Side-chain changes in a minibinder against a TetR family regulator

A tryptophan projects from a helix of the target, a TetR family transcriptional regulator from Bacilli, into the middle of the site studied here. The binder was a three-helix protein of 63 residues. All structures and binding effects described below were computed, and none was measured.

Target sequence: MAGNKYEEIAAAAIQLFEQKGYHATSVQDIADAVGLQKGSLYHYIASKEELLLKITHQAINGFVRRLEEIIDTNLPVEERFRQGIRTHMQYITQYLSMSTVLLREAFSLGEPHNEVIRDLTDRYLNLWTQIINEGVAAGVFSVKDSRIAALTILGSCNWVYRWFKEEGKYTAEEIADQMANLFLDGLKKGRT

Starting binder sequence: SKERMEYFYDLAEEAFESGNFNATMKTMVYGYVSLQADILSGDEDAEEILDEFTDRMSDLLNS

Here is the predicted structure of the unmutated complex.
Amino acid sequence: MAGNKYEEIAAAAIQLFEQKGYHATSVQDIADAVGLQKGSLYHYIASKEELLLKITHQAINGFVRRLEEIIDTNLPVEERFRQGIRTHMQYITQYLSMSTVLLREAFSLGEPHNEVIRDLTDRYLNLWTQIINEGVAAGVFSVKDSRIAALTILGSCNWVYRWFKEEGKYTAEEIADQMANLFLDGLKKGRT
Amino acid sequence: SKERMEYFYDLAEEAFESGNFNATMKTMVYGYVSLQADILSGDEDAEEILDEFTDRMSDLLNS
Repeated sequence: MAGNKYEEIAAAAIQLFEQKGYHATSVQDIADAVGLQKGSLYHYIASKEELLLKITHQAINGFVRRLEEIIDTNLPVEERFRQGIRTHMQYITQYLSMSTVLLREAFSLGEPHNEVIRDLTDRYLNLWTQIINEGVAAGVFSVKDSRIAALTILGSCNWVYRWFKEEGKYTAEEIADQMANLFLDGLKKGRT
Repeated sequence: SKERMEYFYDLAEEAFESGNFNATMKTMVYGYVSLQADILSGDEDAEEILDEFTDRMSDLLNS
């Protein structure tokens, strides 16, 4: 979905933030990458920090919307969990640069922007906790603490941003399927 | 933490070299979870150790 100048600016910023870090990237760097004078860039963005907020907000909402669609299905809880892992891994690897900016750089946001991002990430964590709780209530999963299980699962899946490469030995789909199997085995047997 | 990281890395490397994808991924994830638990329990060295484990796993999987 391209075709407006803001999206071009956001795409360039994502690449720069990933490659050299948020703090090391200047507004001038972004302007240069999209062929604009810095003054012209400010017609599209209010600040580098607001741009980072919009990028990370978009990234988290992408995760949330995809999981909400799965939660709303009539599939058994085990299959909803499996599809949730597959969708999470597909999204993070398909949008690896944007996901890296979210997972690595969002903590550079100051107040109140960092609270906005924390609330959104908590919302996503709550959706995962909800799926696990539904599995416990149905007698399918056995865990002592669904939120800790959700944190462990998400941390493990998110960790892929640090090591996944498209040209690596394993495809994103193979990795996702194996992670889903590993976590389901643990949830069904009471291992966390 | 450093000894445990070496243990998980050695196991993951062995599984990877033998072509055992399931064991590679399982060992990697257990190593990650173990080191994260150390971080959460206040082990001040664990973040650096996890970064080292991550770098070594990245090199292994993408070599």

That tryptophan, the target's Trp159, lay against the binder's helices 2 and 3, with Arg162 and Trp163 beside it. The site continued through a loop bearing Lys165, Lys169 and Tyr170 to a helix bearing Glu174, Ile175, Gln178, Met179 and Leu182. Each mutant was built on, and compared with, the best design so far, called the reference. All changes were in the binder.

1. T54Q ranked far lower than the starting design. Thr54, on helix 3, had hydrogen-bonded to the target's Trp159 while lying against both that residue and Arg162. With glutamine, no reliable complex could be modelled. Glutamine can also form hydrogen bonds, but its longer side chain probably placed the polar group beyond the spot that threonine's hydroxyl had occupied.

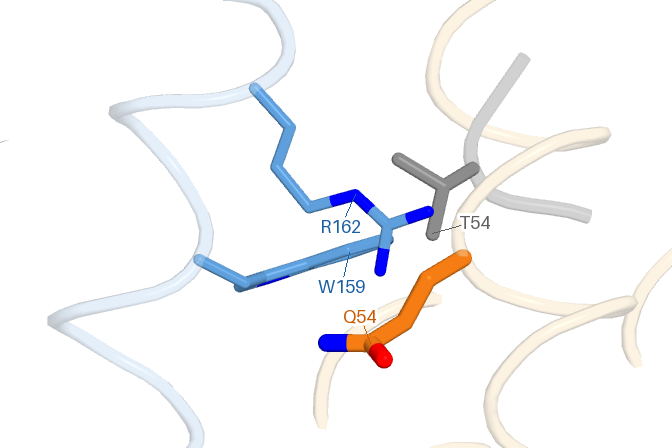
T54Q beside Trp159 and Arg162, with the old side chain in gray, the new one in orange and target residues in blue. These views use one predicted model apiece and draw its polar contacts as dashes; some don't hold up in repeat predictions, and the text doesn't count them.

2. With G19R and N62E, the modelled interface deteriorated. Arg19, in a binder loop, brought a positive charge near the target's Lys169. Glu62, at the end of helix 3, formed a salt bridge with Lys165 but gave up asparagine's hydrogen bond to the Trp163 backbone, as expected of a carboxylate with no hydrogen to donate. The binder's Met25 also left Met179. Either change could have been responsible.

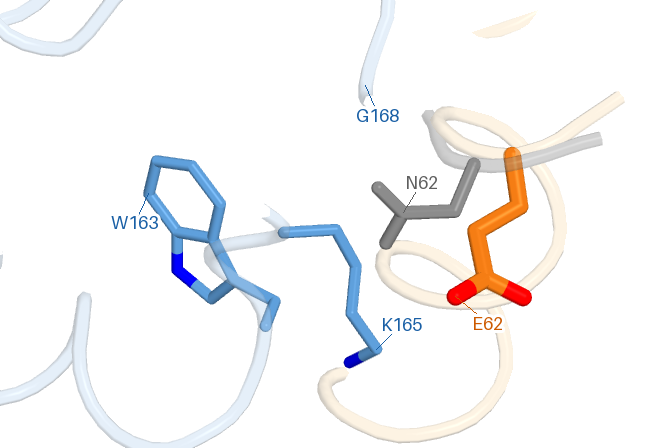
N62E with the target's Trp163, Lys165 and Gly168.

3. The mutant carrying F16W, N22F and T54I was predicted to bind much more weakly. On helix 1, Trp16 lost phenylalanine's contacts with the target's Lys169 and Tyr170, whereas Phe22 on helix 2 still met Gln178. Ile54 kept threonine's packing but, lacking a hydroxyl, could not hydrogen-bond to Trp159. The binder's Phe21 also shifted from Glu174 and Gln178 toward Trp163. No single cause could be assigned.

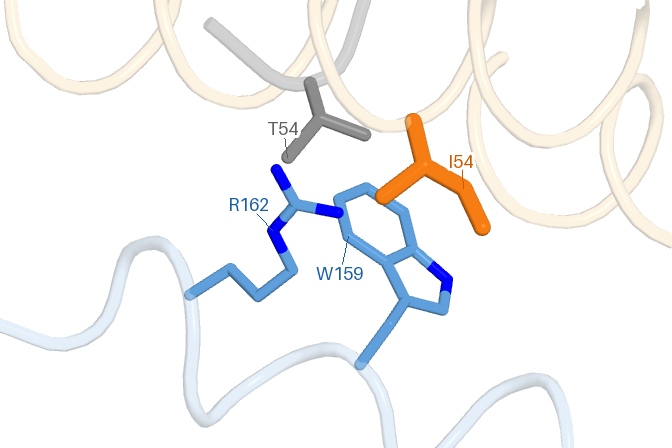
T54I with the target's Trp159 and Arg162.

4. T54Y ranked far below the reference. No credible binding pose remained, although tyrosine has a hydroxyl, as threonine does. It carries that group at the far end of a ring, which suggested that the space beside the target's Trp159 and Arg162 suited only a compact residue.

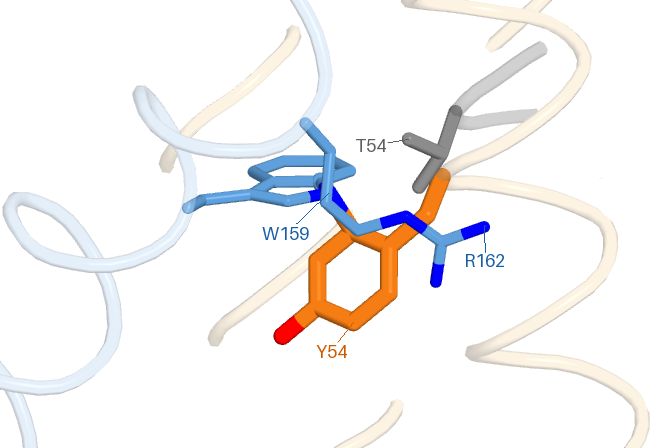
T54Y next to the target's Trp159 and Arg162.

5. F21L was predicted to bind more tightly and became the reference. On helix 2, leucine retained phenylalanine's contacts with the target's Tyr170, Glu174 and Gln178, while the binder's Met25 took over the contact with Ile175. A hydrogen bond also appeared between the backbones of the binder's Leu61 and the target's Lys169. The smaller side chain may have let the surfaces settle together more closely.

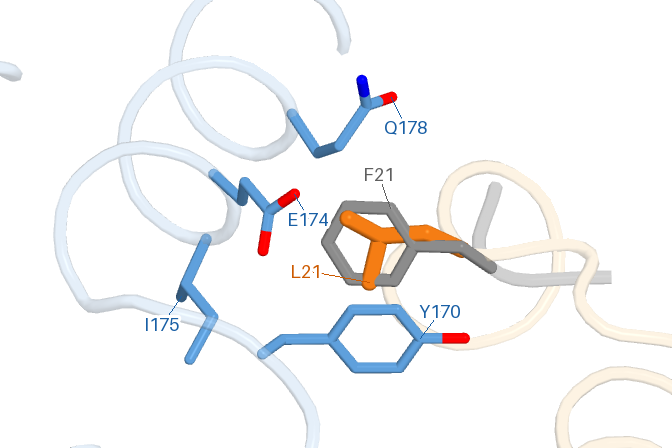
F21L among the target's Tyr170, Glu174, Ile175 and Gln178.

6. S58K left the ranking essentially unchanged and was not adopted. Like serine, the lysine on helix 3 rested on the target's Trp163, but it also put a positive charge near Lys165. Any benefit from its longer hydrocarbon stem may have been offset by repulsion.

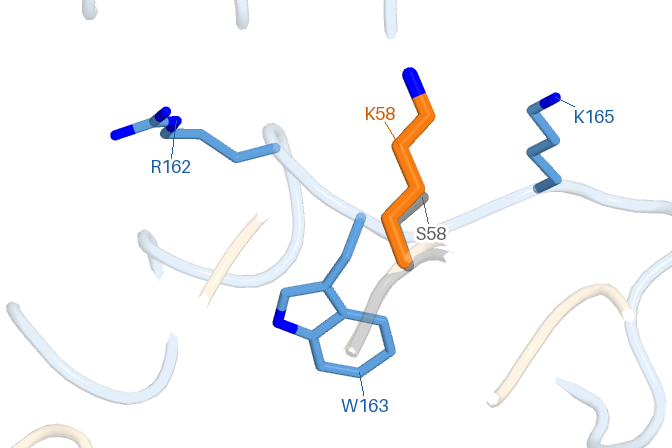
S58K near the target's Arg162, Trp163 and Lys165.

7. K2Q made no appreciable difference to predicted binding, and the reference stood. Neither lysine nor glutamine at this position, at the start of helix 1, made lasting contact with the target, so removing the charge had little to act on.

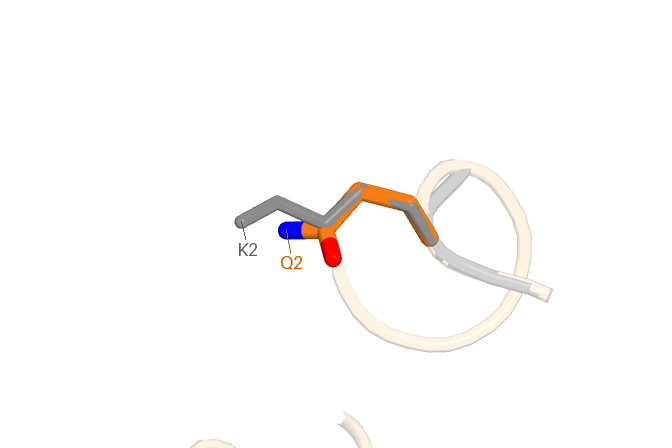
K2Q, with no target residue near enough to be drawn.

8. Combining V29H with T54N gave a far lower rank. Val29, on helix 2, had lain against the target's Leu182 and Phe183, a hydrophobic patch unlikely to suit a polar imidazole. Asparagine meanwhile replaced the threonine that bonded to Trp159. The mutant had no dependable pose, and the effects of the two changes could not be separated.

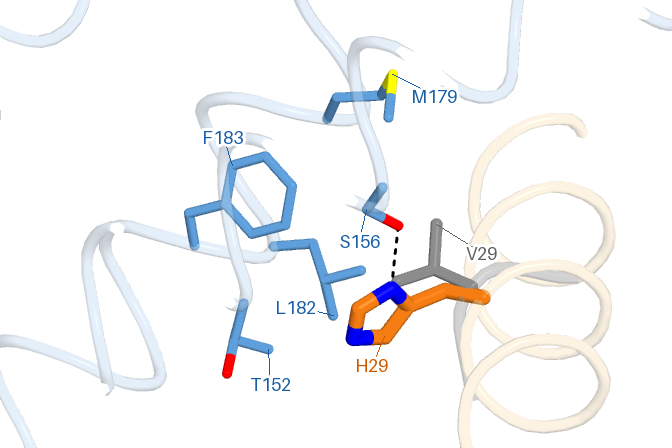
V29H with the target's Thr152, Ser156, Met179, Leu182 and Phe183.

9. The modelled interface improved with M25I and S58K, and both were carried forward. Ile25, on helix 2, kept methionine's contacts with the target's Ile175, Gln178 and Met179 but no longer reached Trp163, on which Lys58 still lay. The binder's Val29 lost touch with Phe183. Since S58K alone had been neutral, M25I was the likely source of the gain. The contact losses did not explain it, though a less flexible, branched side chain may have fitted this largely hydrophobic surface better.

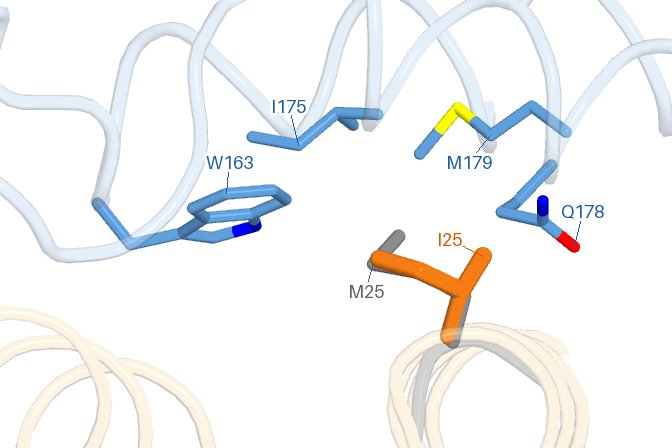
M25I with the target's Trp163, Ile175, Gln178 and Met179.

10. G19N, L21Y and T54S together were predicted to bind more weakly. Asn19 gained a hydrogen bond to the target's Lys169, Tyr21 added one to Gln178, and Ser54 preserved the bond to Trp159. The binder's Ile25, however, moved from Ile175 to Tyr170. Restoring a ring at position 21, removing threonine's methyl group or stiffening a glycine loop might each have outweighed the new bonds.

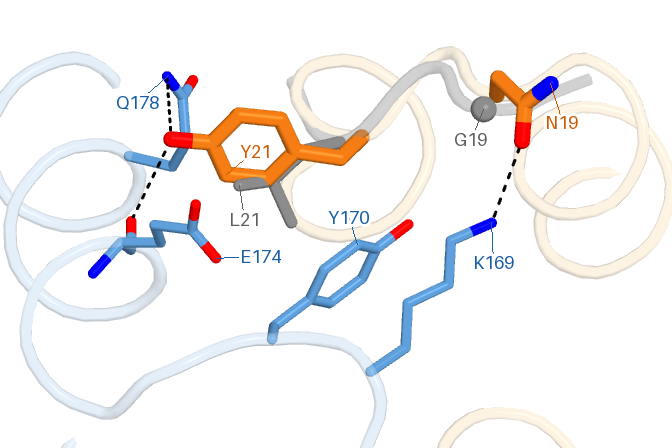
L21Y and G19N with the target's Lys169, Tyr170, Glu174 and Gln178.

11. Y30F with L61E caused the modelled interface to deteriorate sharply. Phe30, on helix 2, met the target's Leu182 just as tyrosine had. On helix 3, Glu61 left the Trp163 ring that leucine had covered and lay against Gly168, while the binder's Asn62 lost its bond to the Trp163 backbone. Replacing a hydrophobic contact with a charged group was the more plausible cause, although it was not tested alone.

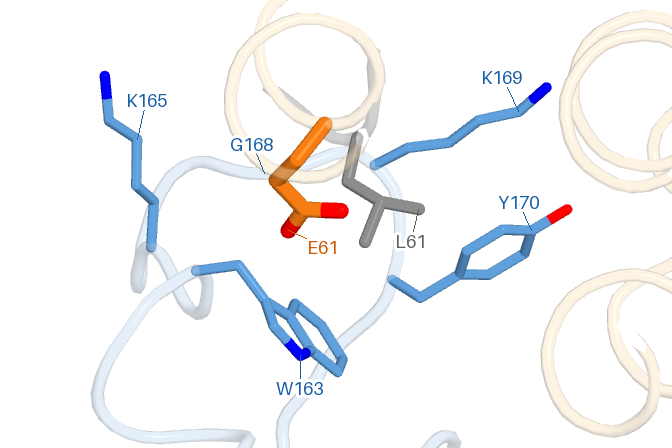
L61E with the target's Trp163, Lys165, Gly168, Lys169 and Tyr170.

12. The mutant with V29I, Y32W and N62H ranked lower. Ile29 extended its contacts from the target's Leu182 to Ser156, Trp159 and Met179. Trp32, also on helix 2, kept tyrosine's packing on Gly155, Ser156 and Trp159 but lost its hydrogen bond to the Gly155 backbone. His62 likewise lost the bond to the Trp163 backbone, and the binder's Val33 left Thr152. The added packing apparently did not compensate for these losses.

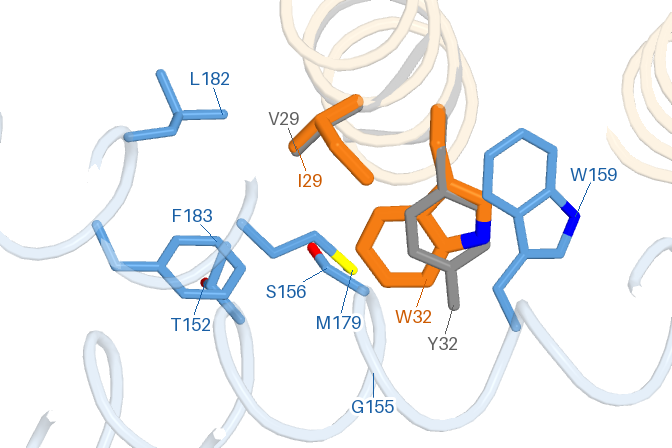
Y32W and V29I with the target's Thr152, Gly155, Ser156, Trp159, Met179, Leu182 and Phe183.

13. L21A and N22Q ranked about level with the reference, which was retained. Ala21 touched only the target's Tyr170, giving up Glu174 and Gln178, and Gln22 lay against Gln178 without the hydrogen bond that Asn22 made in the reference. The binder's Ile25 left Met179, but its Thr24 and Leu61 gained contact with Tyr170, perhaps making up the difference.

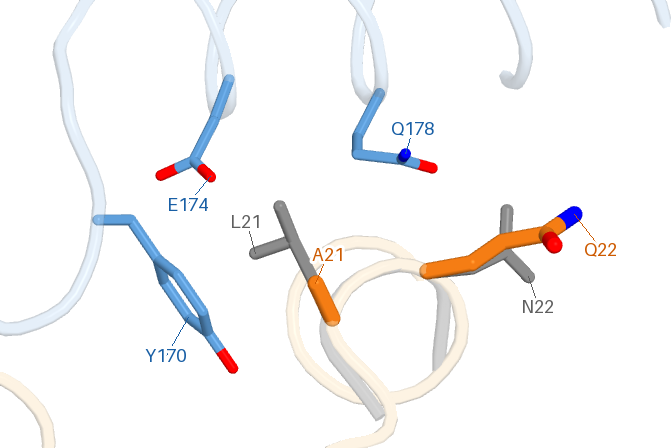
L21A and N22Q with the target's Tyr170, Glu174 and Gln178.

14. D51T was predicted to weaken binding. Asp51, on helix 3, had formed a salt bridge with the target's Arg162, which the neutral threonine only grazed. As this was the sole change, it gave direct support for keeping a negative charge opposite that arginine.

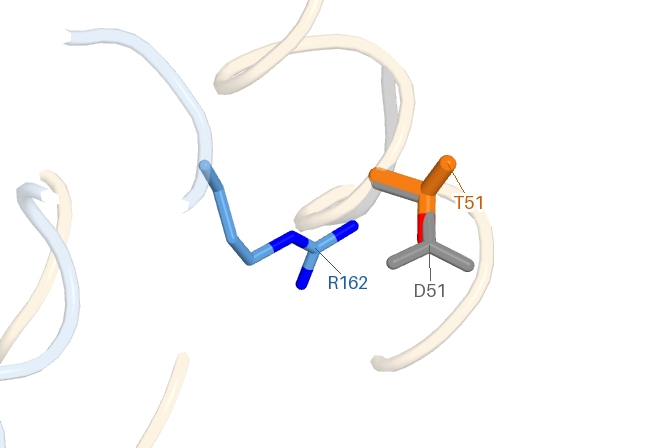
D51T opposite the target's Arg162.

15. A far lower rank followed from N22G, Y32P and D55N. No trustworthy complex was obtained. Proline removed the tyrosine that bonded to the target's Gly155 backbone and, lacking a backbone amide hydrogen, probably distorted helix 2. Glycine removed the bond to Gln178 and could have loosened the same helix, while Asn55 neutralized a residue only marginally touching Arg162. Proline was the likeliest cause, though it was not isolated.

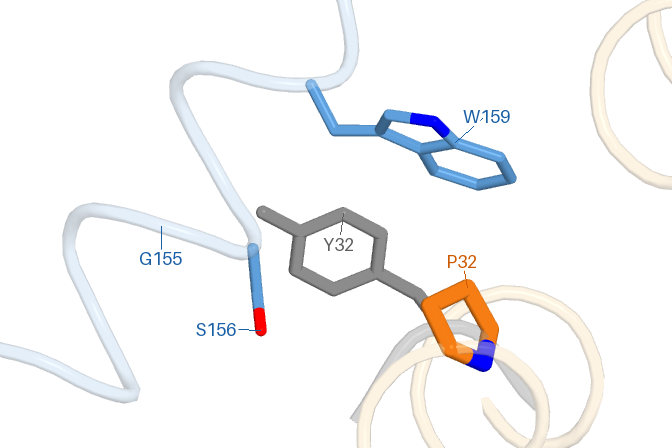
Y32P with the target's Gly155, Ser156 and Trp159.

16. With N22A, L50F and M57I, the binder was predicted to bind more tightly, and this mutant became the reference. On helix 3, Phe50 reached the target's Trp159, where leucine had made no lasting contact. Ile57 packed against both Trp159 and Trp163, whereas methionine had only brushed the former. Ala22 gave up the hydrogen bond to Gln178, and the binder's Tyr30 and Val33 drew away from Leu182 and Thr152, respectively. Fuller burial of the tryptophans plausibly outweighed these losses, although alanine's preference for helices may also have helped.

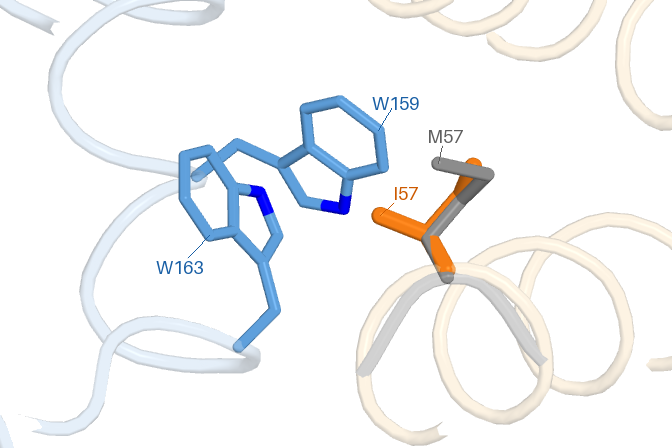
M57I against the target's Trp159 and Trp163.

17. V33A, T54R and N62R produced a mutant that ranked far lower. It could not be placed on the target with confidence. Val33 had made only slight contact with the target's Thr152 and Ser156, but the arginines replaced residues that hydrogen-bonded to Trp159 and the Trp163 backbone. They would also have brought positive charge toward Arg162 and Lys165. Both bulk and repulsion may have contributed.

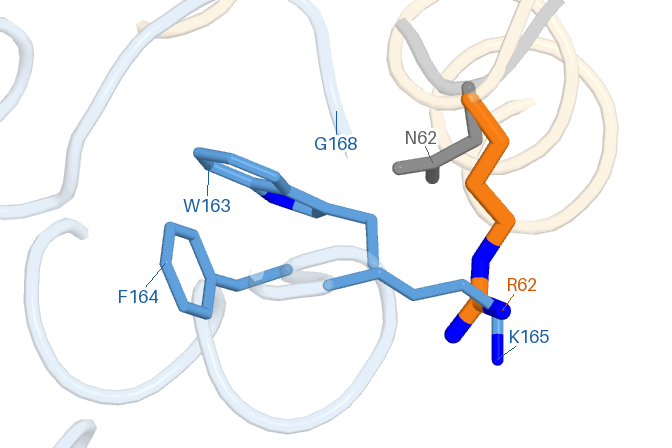
N62R, with the mutant laid onto the earlier design's pose, near the target's Trp163, Phe164, Lys165 and Gly168.

The best design was mutant 16, which carried F21L, N22A, M25I, L50F, M57I and S58K. It ranked far higher than the starting design, and its interface was predicted with confidence.

Final binder sequence: SKERMEYFYDLAEEAFESGNLAATIKTMVYGYVSLQADILSGDEDAEEIFDEFTDRIKDLLNS

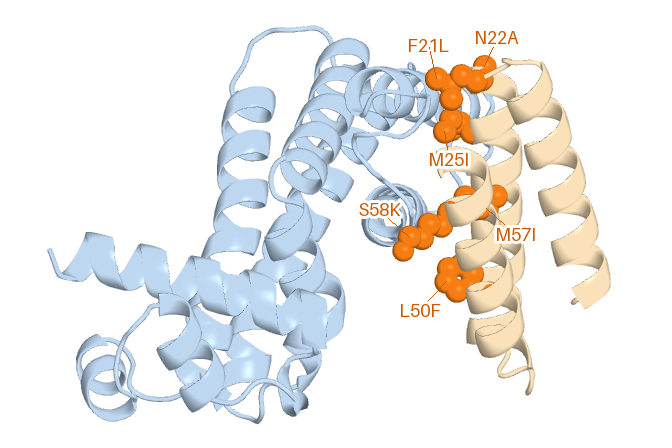
The whole final complex, with the target in pale blue, the binder in pale orange and side chains that differ from the start as orange spheres.

Overall, the predictions favored a binder that covered the target's Trp159 and Trp163 with hydrophobic side chains, supplied here by Met28, Phe50, Phe53, Ile57 and Leu61. Within that packing they favored a small hydroxyl-bearing residue at position 54, with Thr54 bonded to Trp159, and an acidic Asp51 opposite Arg162. Tyr32 and Asn62, which bonded to the target backbone at Gly155 and Trp163, also appeared worth keeping, although neither was changed alone.

Across the rest of the site, the predictions favored aliphatic side chains of moderate size: Leu21 against the target's Tyr170, Ile25 against Ile175 and Met179, and Val29 against Leu182. The binder's Phe16 covered Lys169 and Tyr170, while its positions 2, 22 and 58 tolerated substitution. The clearest things to avoid were a long or bulky residue at position 54 and loss of the charge at 51. Evidence from combined changes also argued against a ring at 29, proline at 32, a charge at 61, and added positive charge facing Arg162 or Lys169.